The starting design is a nanobody modelled against an HPt domain-containing protein from Prolixibacteraceae, where it sits across a mostly helical surface. Nothing here was measured: every structure and every effect on binding is a computed prediction.

Target: MDNTFQHIDPSQIETLAGGDKEFIKEMAEIFLEQIEEFVTNMGSFLQEKNWEKLAREAHTAKSSAMTFGMDDTGNLLKKIQLECEANNLDDVPGMVEDAISQLQAASPEVQELL

Starting nanobody: DVQLVESGGGLVQAGGSLRLSCAASGFTSDDYFEYWGRQAPGKGREWVSGIVEAFGAKAYASSVKGRFTISRDNAKNTLYLQMNNLKPEDTALYYCARRDIGTPPRDTYWGQGTQVTVSS

Co-folded model of the target and the binder:
């Protein structure tokens, strides 16, 4: 698949998959479902001011995003996690909105791996 | 400071089984890829199997699917490769590799390897 990507970099999963395109497709399907869950859950936890759950969700989202080479998004998610854990909450709503936007922008590119 | 140590290699007859271990120490990241590779005499390096913790997913080279199983014991920080129905073409130096998620391929940590020899 010869695509130019703006949000993802599949080189890490290609290395792991050893060139198995069907495995990459299955991982892409899982990540698409995860994006919907991350967006929904982080939005809900932010609204509920449940900082503990938000930090855990951000940590999980970071791992998945970085697997698909979304390094900037992953760093933002890590910052959300750490700021929630430190009870330094002033910038957290803006960072969550940005992270959600970046995850949603990646979905069409992940779909191209199907 | 960081270390990957393979063990469990040896000489086995065709059709036999071996279980390789890769003990990791000194690593501090909880976000990483782990995989097994092998290199037969006079041949290039071949990827064998990998595991992606974030997805609960395991991948295998076509030459080993159905015969090899990758697994991990998180409490022991140890990666395993169960090799069943071994064939002479499985003869190789087997090594494990670990790379922190978000780092380039050249930052991969490699073990020294453990020799597997399958006699006909």
């Amino acid at each position: 698949m010869d695509n130019t990507f703006q949000h993802i970099d599949p080189s890490q999963i290609e290395t792991l998959a050893g060139g198995d395109k069907e495995f990459i497709k299955e991982m892409a399907e899982i990540f698409l479902e995860q994006i919907e869950e991350f967006v929904t859950n982080m939005g809900s936890f932010l609204q509920e001011k449940n900082w503990e759950k938000l930090a855990r969700e951000a940590h999980t989202a970071k791992s998945s995003a970085m697997t698909f080479g979304m390094d900037d998004t992953g760093n933002l998610l890590k910052k959300i996690q750490l700021e929630c854990e430190a009870n330094n909450l002033d910038d957290v709503p803006g960072m969550v909105e940005d992270a959600i936007s970046q995850l949603q922008a990646a979905s069409p590119e992940v779909q191209e791996l199907l | 400071d960081v270390q990957l140590v393979e063990s469990g290699g040896g000489l086995v007859q065709a059709g036999g089984s071996l279980r390789l271990s890769c003990a990791a120490s000194g690593f501090t990241s909880d976000d990483y890829f782990e995989y097994w590779g092998r290199q037969a005499p006079g041949k290039g390096r071949e990827w064998v199997s990998g595991i992606v913790e974030a997805f609960g997913a395991k991948a295998y080279a076509s030459s080993v699917k159905g015969r090899f199983t990758i697994s991990r014991d998180n409490a022991k920080n140890t990666l395993y490769l169960q090799m069943n129905n071994l064939k002479p073409e499985d003869t190789a130096l087997y090594y494990c590799a670990r790379r922190d998620i978000g780092t380039p391929p050249r930052d991969t940590y490699w073990g020294q390897g453990t020799q597997v020899t399958v006699s006909s």

Residues are numbered sequentially along each chain, not by an antibody scheme. From CDR2, F55 nestles among target M27, I30, F31, Q34, S64, T67 and F68, with V52, A54 and A59 making contacts nearby. CDR1 contributes D31 and F33, CDR3 adds I101 and G102, and framework W47 hydrogen-bonds to the backbone of target L16. Each mutant is made from the working design, the best nanobody so far.

What does F33->Y/A54->L/K58->T do? F33 rests against target Q12, L16 and T67, A54 meets target S63, and K58 grazes target F23. Predicted binding is essentially unchanged. Y33 adds hydrogen bonds to target Q12 and T67, but the binder's I101 and G102 lose contacts, which may cancel the gain.

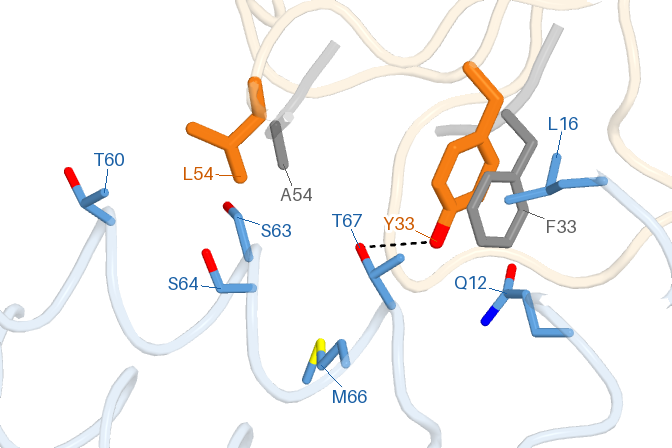
F33->Y and A54->L near target Q12, L16, S63 and T67, with old side chains gray, new ones orange and target residues blue. In every panel, a dashed line is a polar contact in that particular model; the description keeps to bonds found in a majority of the models.

How does D31->N/F33->Y fare, given that D31 forms a salt bridge with target K62 and a hydrogen bond to target S63? The pair is predicted to be harmless, without helping. N31 merely touches target S63, and Y33 only target L16, suggesting that the salt bridge is dispensable.

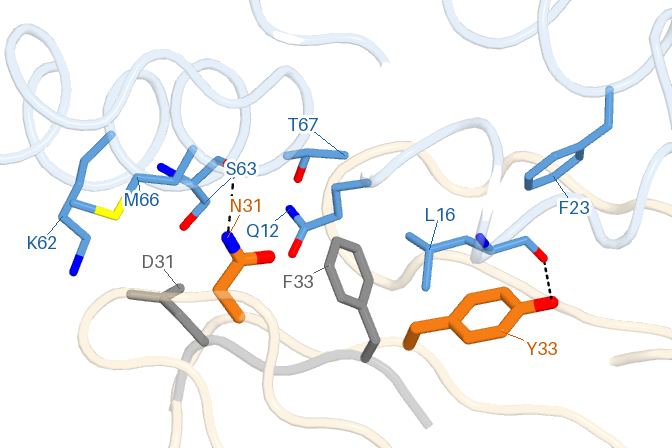
D31->N and F33->Y beside target L16, K62, S63 and T67.

What about F33->Y/G50->W/G102->R? G50 has no steady contact, while the backbone of G102 hydrogen-bonds to target Q12. This mutant is predicted to impair binding, and it cannot be placed reliably. Large side chains in place of glycines may crowd the interface or distort the loops.

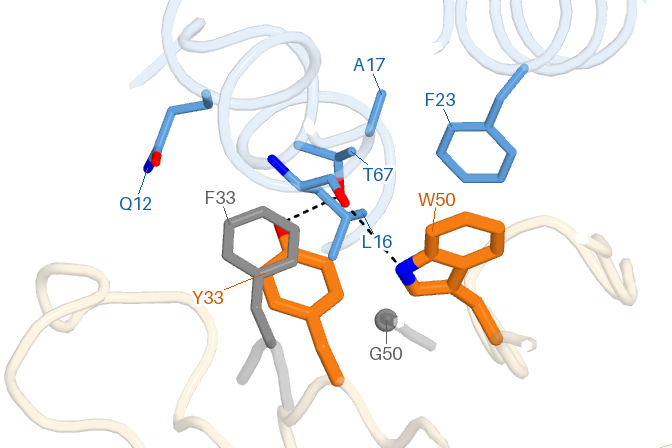
F33->Y and G50->W with target Q12, L16, A17 and F23.

Does F33->Y/V52->I/A54->L make a difference, with V52 lying against target L16 and M27? Predicted binding stays about the same. Y33 hydrogen-bonds to target T67, but I52 keeps only target M27, so the added bulk seems just to trade contacts.

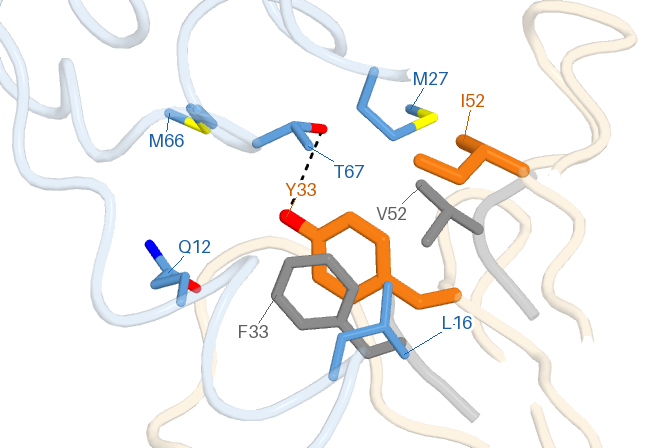
F33->Y and V52->I near target L16, M27 and T67.

What happens with D31->N/F33->Y/A54->L, at positions facing target K62, L16 and S63 respectively? Predicted binding is again unchanged, and the starting nanobody remains the working design. N31 and Y33 hydrogen-bond to the target backbone at S63 and L16, perhaps offsetting the lost salt bridge and the lost hydrogen bond from binder W47.

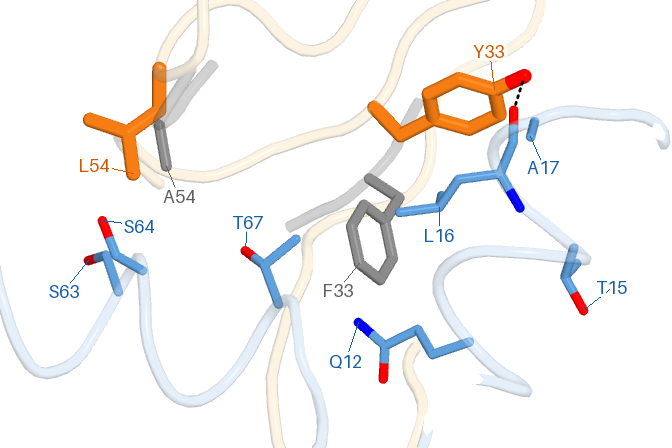
F33->Y and A54->L among target L16, S63, S64 and T67.

And D31->Y/A54->L, which replaces two neighbours of target S63? It is predicted to improve binding and becomes the working design. Y31 leans on target S63, while L54 spans target S63 and S64 and makes a backbone hydrogen bond to target Q34. Elsewhere, binder R106 gains a salt bridge with target D71. A snugger fit around position 54 may contribute, although leucine there brings no net gain in the earlier combinations.

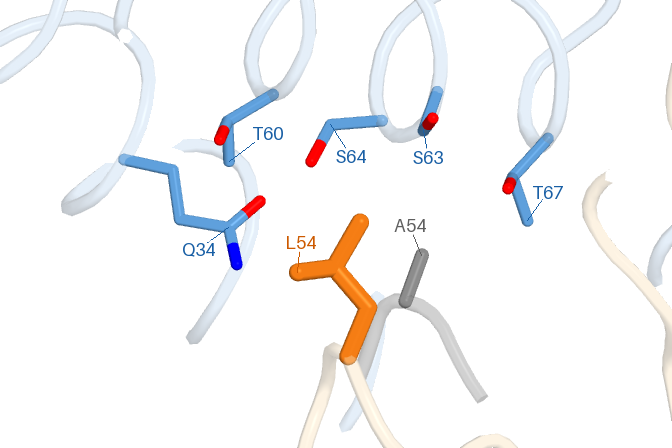
A54->L beside target Q34, S63 and S64.

What follows from F55->I/D100->G? F55 fills the largely hydrophobic pocket around target F31 and F68, and D100 brushes target Q12. Predicted binding is sharply reduced. G100 still brushes that glutamine, but I55 reaches only target M27. The shorter, branched side chain probably leaves empty much of the space the ring occupied.

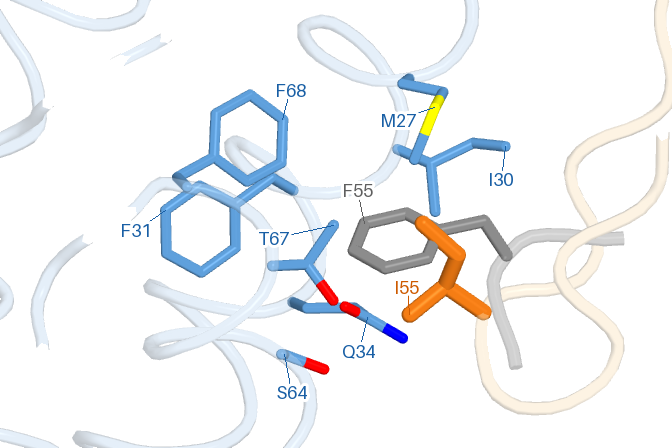
F55->I among target M27, I30, F31 and F68.

How does the interface respond to F33->L/F55->L/I101->N? Besides F55 in its pocket, F33 now touches target L16, and I101 target Q12 and T67. The combination is predicted to be very harmful, and no dependable pose emerges. Losing two rings and a hydrophobic side chain may remove too much packing, though their shares cannot be separated.

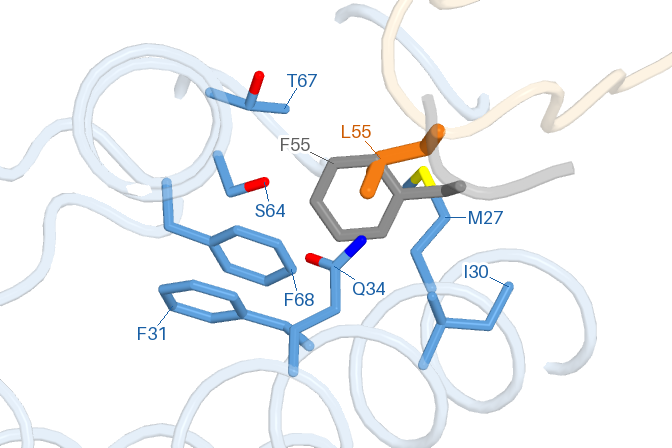
F55->L surrounded by target M27, F31, Q34 and F68.

What is the effect of F33->R/L54->K/R99->S? F33 contacts target L16, L54 covers target S63 and S64, and R99 skims target Q12 and L16. These mutations are predicted to impair binding severely, leaving the pose uncertain. One plausible cause is the cost of pulling charged groups out of water into sites that held nonpolar ones.

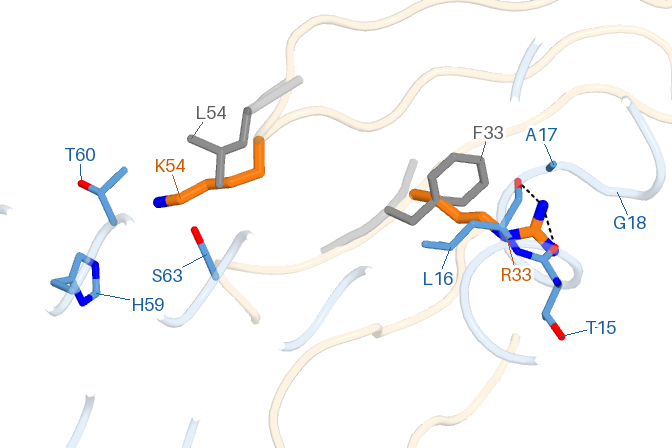
F33->R and L54->K near target L16, H59 and S63.

Where does A59->R/R99->L lead? A59 sits against target D20 and F23, whereas R99 makes only its glancing contacts. Predicted binding falls steeply, and the complex has no trustworthy arrangement. Arginine could in principle pair with target D20, but it may be too large for the alanine's niche.

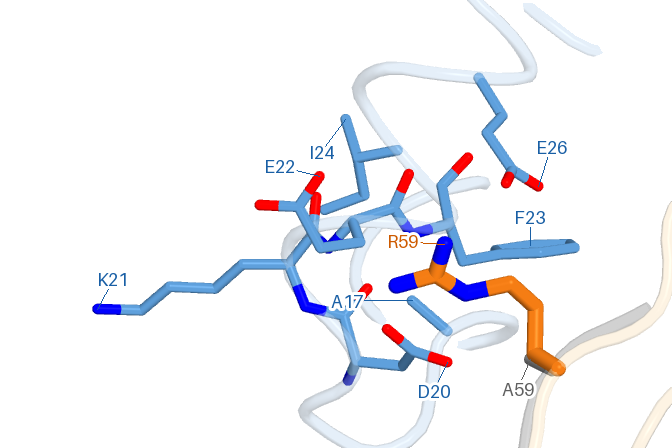
A59->R, laid onto the working design's pose, near target A17, D20 and F23.

What comes of Y31->Q/A57->Y/I101->E? Y31 touches target S63, A57 target F23, and I101 target Q12 and T67. The mutant is predicted to be highly harmful. Without a reliable pose the reasons are guesses: tyrosine may crowd the target helix, and glutamate may suit an isoleucine's site poorly.

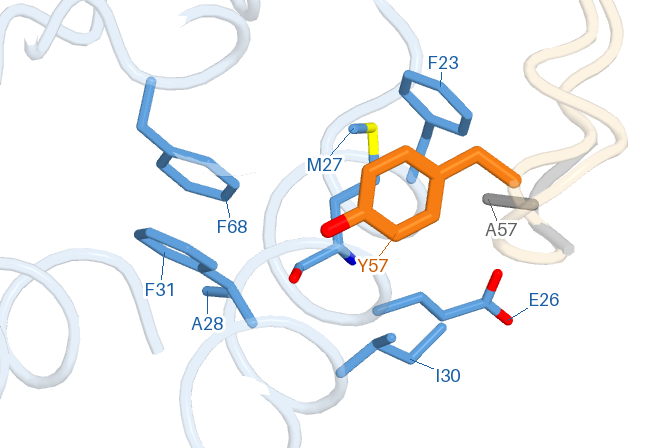
A57->Y, superimposed on the working design's pose, beside target F23, E26 and M27.

How does S29->F/Y31->N/L54->A compare? S29 has no steady partner, Y31 meets target S63, and L54 engages target Q34, S63 and S64. Predicted binding is reduced. F29 finds no partner and N31 keeps the serine contact, but A54 scarcely reaches the leucine's former neighbours, making that shortening the likeliest cause.

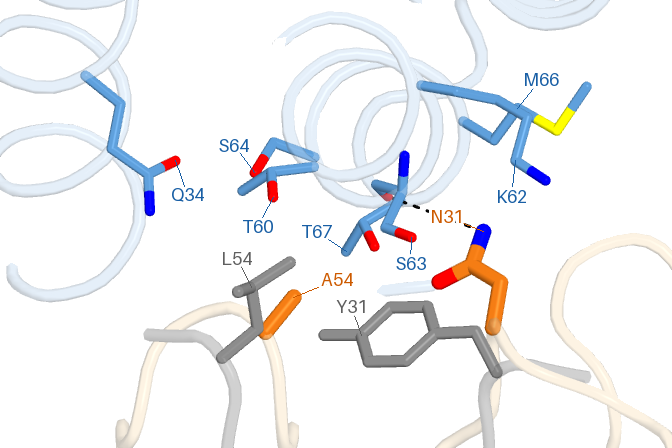
L54->A and Y31->N with target Q34, K62, S63 and S64.

What does Y31->A/F33->Y/R99->M bring? Y31 lies on target S63 and F33 on target L16, which R99 only grazes. Predicted binding is improved, and all three mutations are carried forward. A31 still meets target S63, Y33 hydrogen-bonds to the backbone of target L16, and M99 settles against that leucine. Binder D30, I101 and R106 also gain hydrogen bonds. Better enclosure of target L16 is a reasonable explanation, though no single mutation can be credited.

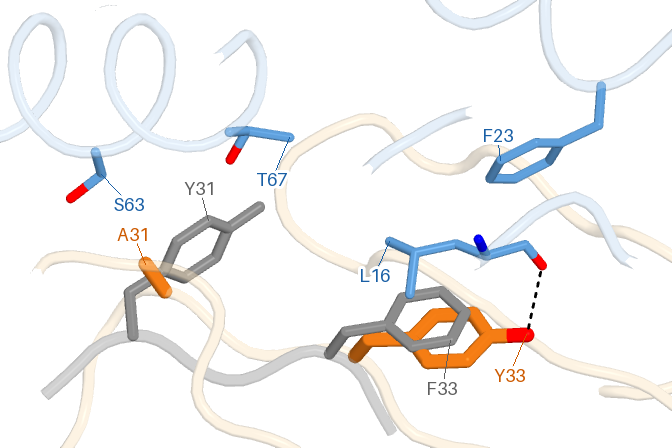
F33->Y and Y31->A near target L16, F23, S63 and T67.

Does K58->Q/D107->L/T108->E matter, when K58 only skirts target D20, F23 and E26 and the other two have no steady contact? It is predicted to impair binding. The new residues remain peripheral, yet Y33 loses its hydrogen bond to target L16, and binder W47 and A57 lose some packing. The effect therefore looks indirect.

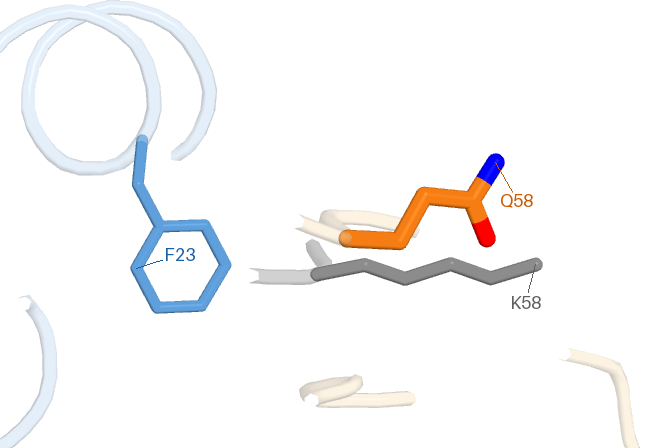
K58->Q beside target F23.

What if the combination is E34->D/K58->Q/T108->E, where E34 likewise has no steady contact? This one is predicted to be helpful and becomes the working design. D34 and E108 stay off the target and Q58 hardly reaches it, but binder P104 and R106 gain contacts with target M66. The comparison with the previous mutant suggests that D107->L hurts, E34->D helps, or both. The mutated residues' own contacts do not explain the difference.

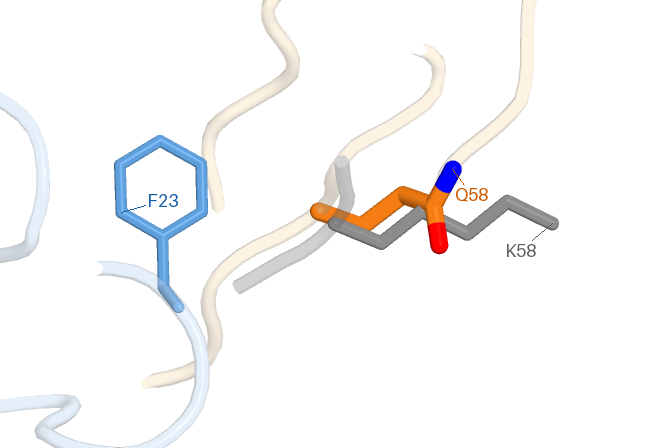
K58->Q shown with target F23.

How does A31->D/V52->I/Q58->T turn out? A31 now just brushes target S63, V52 presses against target F23 and M27, and Q58 grazes target D20 and F23. Predicted binding is greatly reduced, even though D31 restores the salt bridge with target K62. I52 loses target F23, and binder A57, I101 and P104 each lose packing. The recovered charge pair apparently cannot make up for a looser fit.

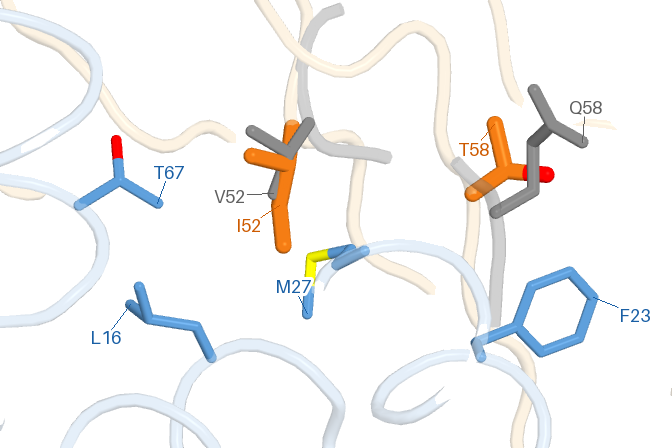
V52->I and Q58->T near target L16, F23 and M27.

What happens under Y33->A/G56->P/I101->L? Y33 holds target L16, G56 lightly touches target E26, and I101 lies against target L16 and T67. The mutant is predicted to impair binding strongly. A33 still touches target L16 but lacks the hydrogen bond, L101 keeps only target T67, and P56 meets target I30. A weaker hold on target L16 may be responsible, as may proline constraining the loop beside F55.

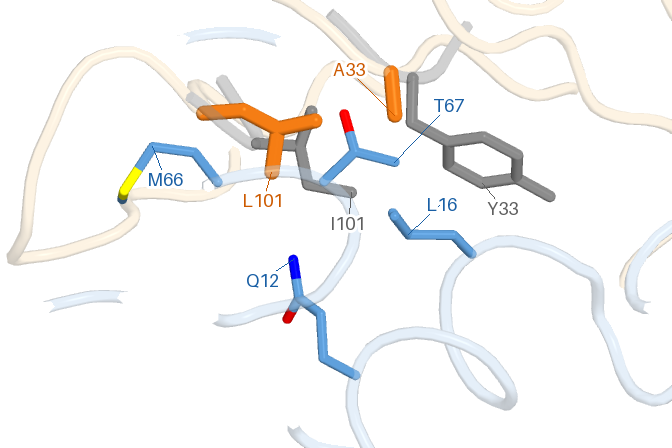
I101->L and Y33->A among target Q12, L16, M66 and T67.

And what of D30->L/Y33->M/F55->N? D30 hydrogen-bonds to target H59 and S63, Y33 to the backbone of target L16, and F55 occupies its pocket. These mutations are predicted to be very harmful, and the nanobody finds no convincing position. A polar asparagine probably suits the pocket poorly, while the other two replacements cannot make the old hydrogen bonds.

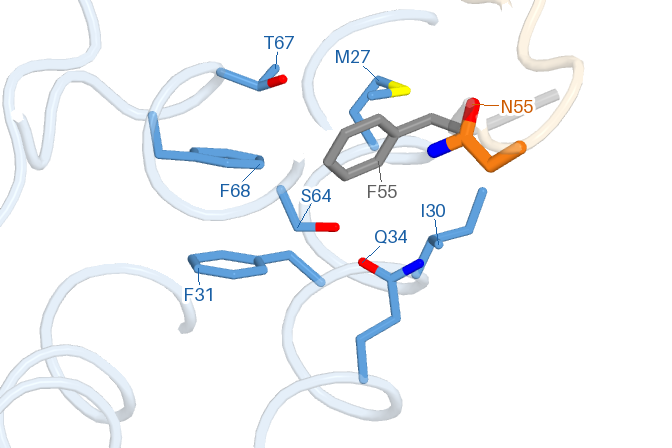
F55->N amid target M27, I30, F31 and F68.

The best design overall is thus D31->A/F33->Y/E34->D/A54->L/K58->Q/R99->M/T108->E relative to the start. Its predicted binding is greatly improved, and its interface is modelled with confidence.

Its sequence: DVQLVESGGGLVQAGGSLRLSCAASGFTSDAYYDYWGRQAPGKGREWVSGIVELFGAQAYASSVKGRFTISRDNAKNTLYLQMNNLKPEDTALYYCARMDIGTPPRDEYWGQGTQVTVSS

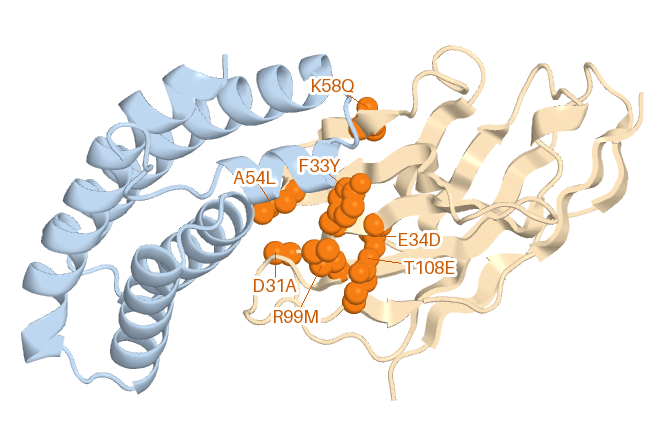
The whole complex, with the target pale blue, the nanobody pale orange and side chains that differ from the start as orange spheres.

For this target, the predictions favor a phenylalanine at binder position 55, filling the pocket lined by target M27, I30, F31, Q34, S64, T67 and F68. Every mutant that replaces it fares far worse, although each carries other mutations too. Around it, they favor leucine at 54 over target S63 and S64, and compact side chains at 52, 57 and 59 against target F23. A second patch centres on target L16, where binder Y33 supplies both a ring and a hydrogen bond, I101 adds hydrophobic contact, and methionine at 99 is part of a favorable combination.

Polar contacts complete the modelled interface: binder D30 with target H59 and S63, binder K65 and the Y60 backbone with target D20, and binder R106 with target Q12, D71 and the M66 backbone. Binder position 31 can be small and needs no salt bridge to target K62. The predictions disfavor combinations that put charges at binder positions 33, 54 or 101, bulky residues at 50, 57 or 59, or proline at 56. Even mutations with little or no target contact deserve checking, since they can move predicted binding in either direction.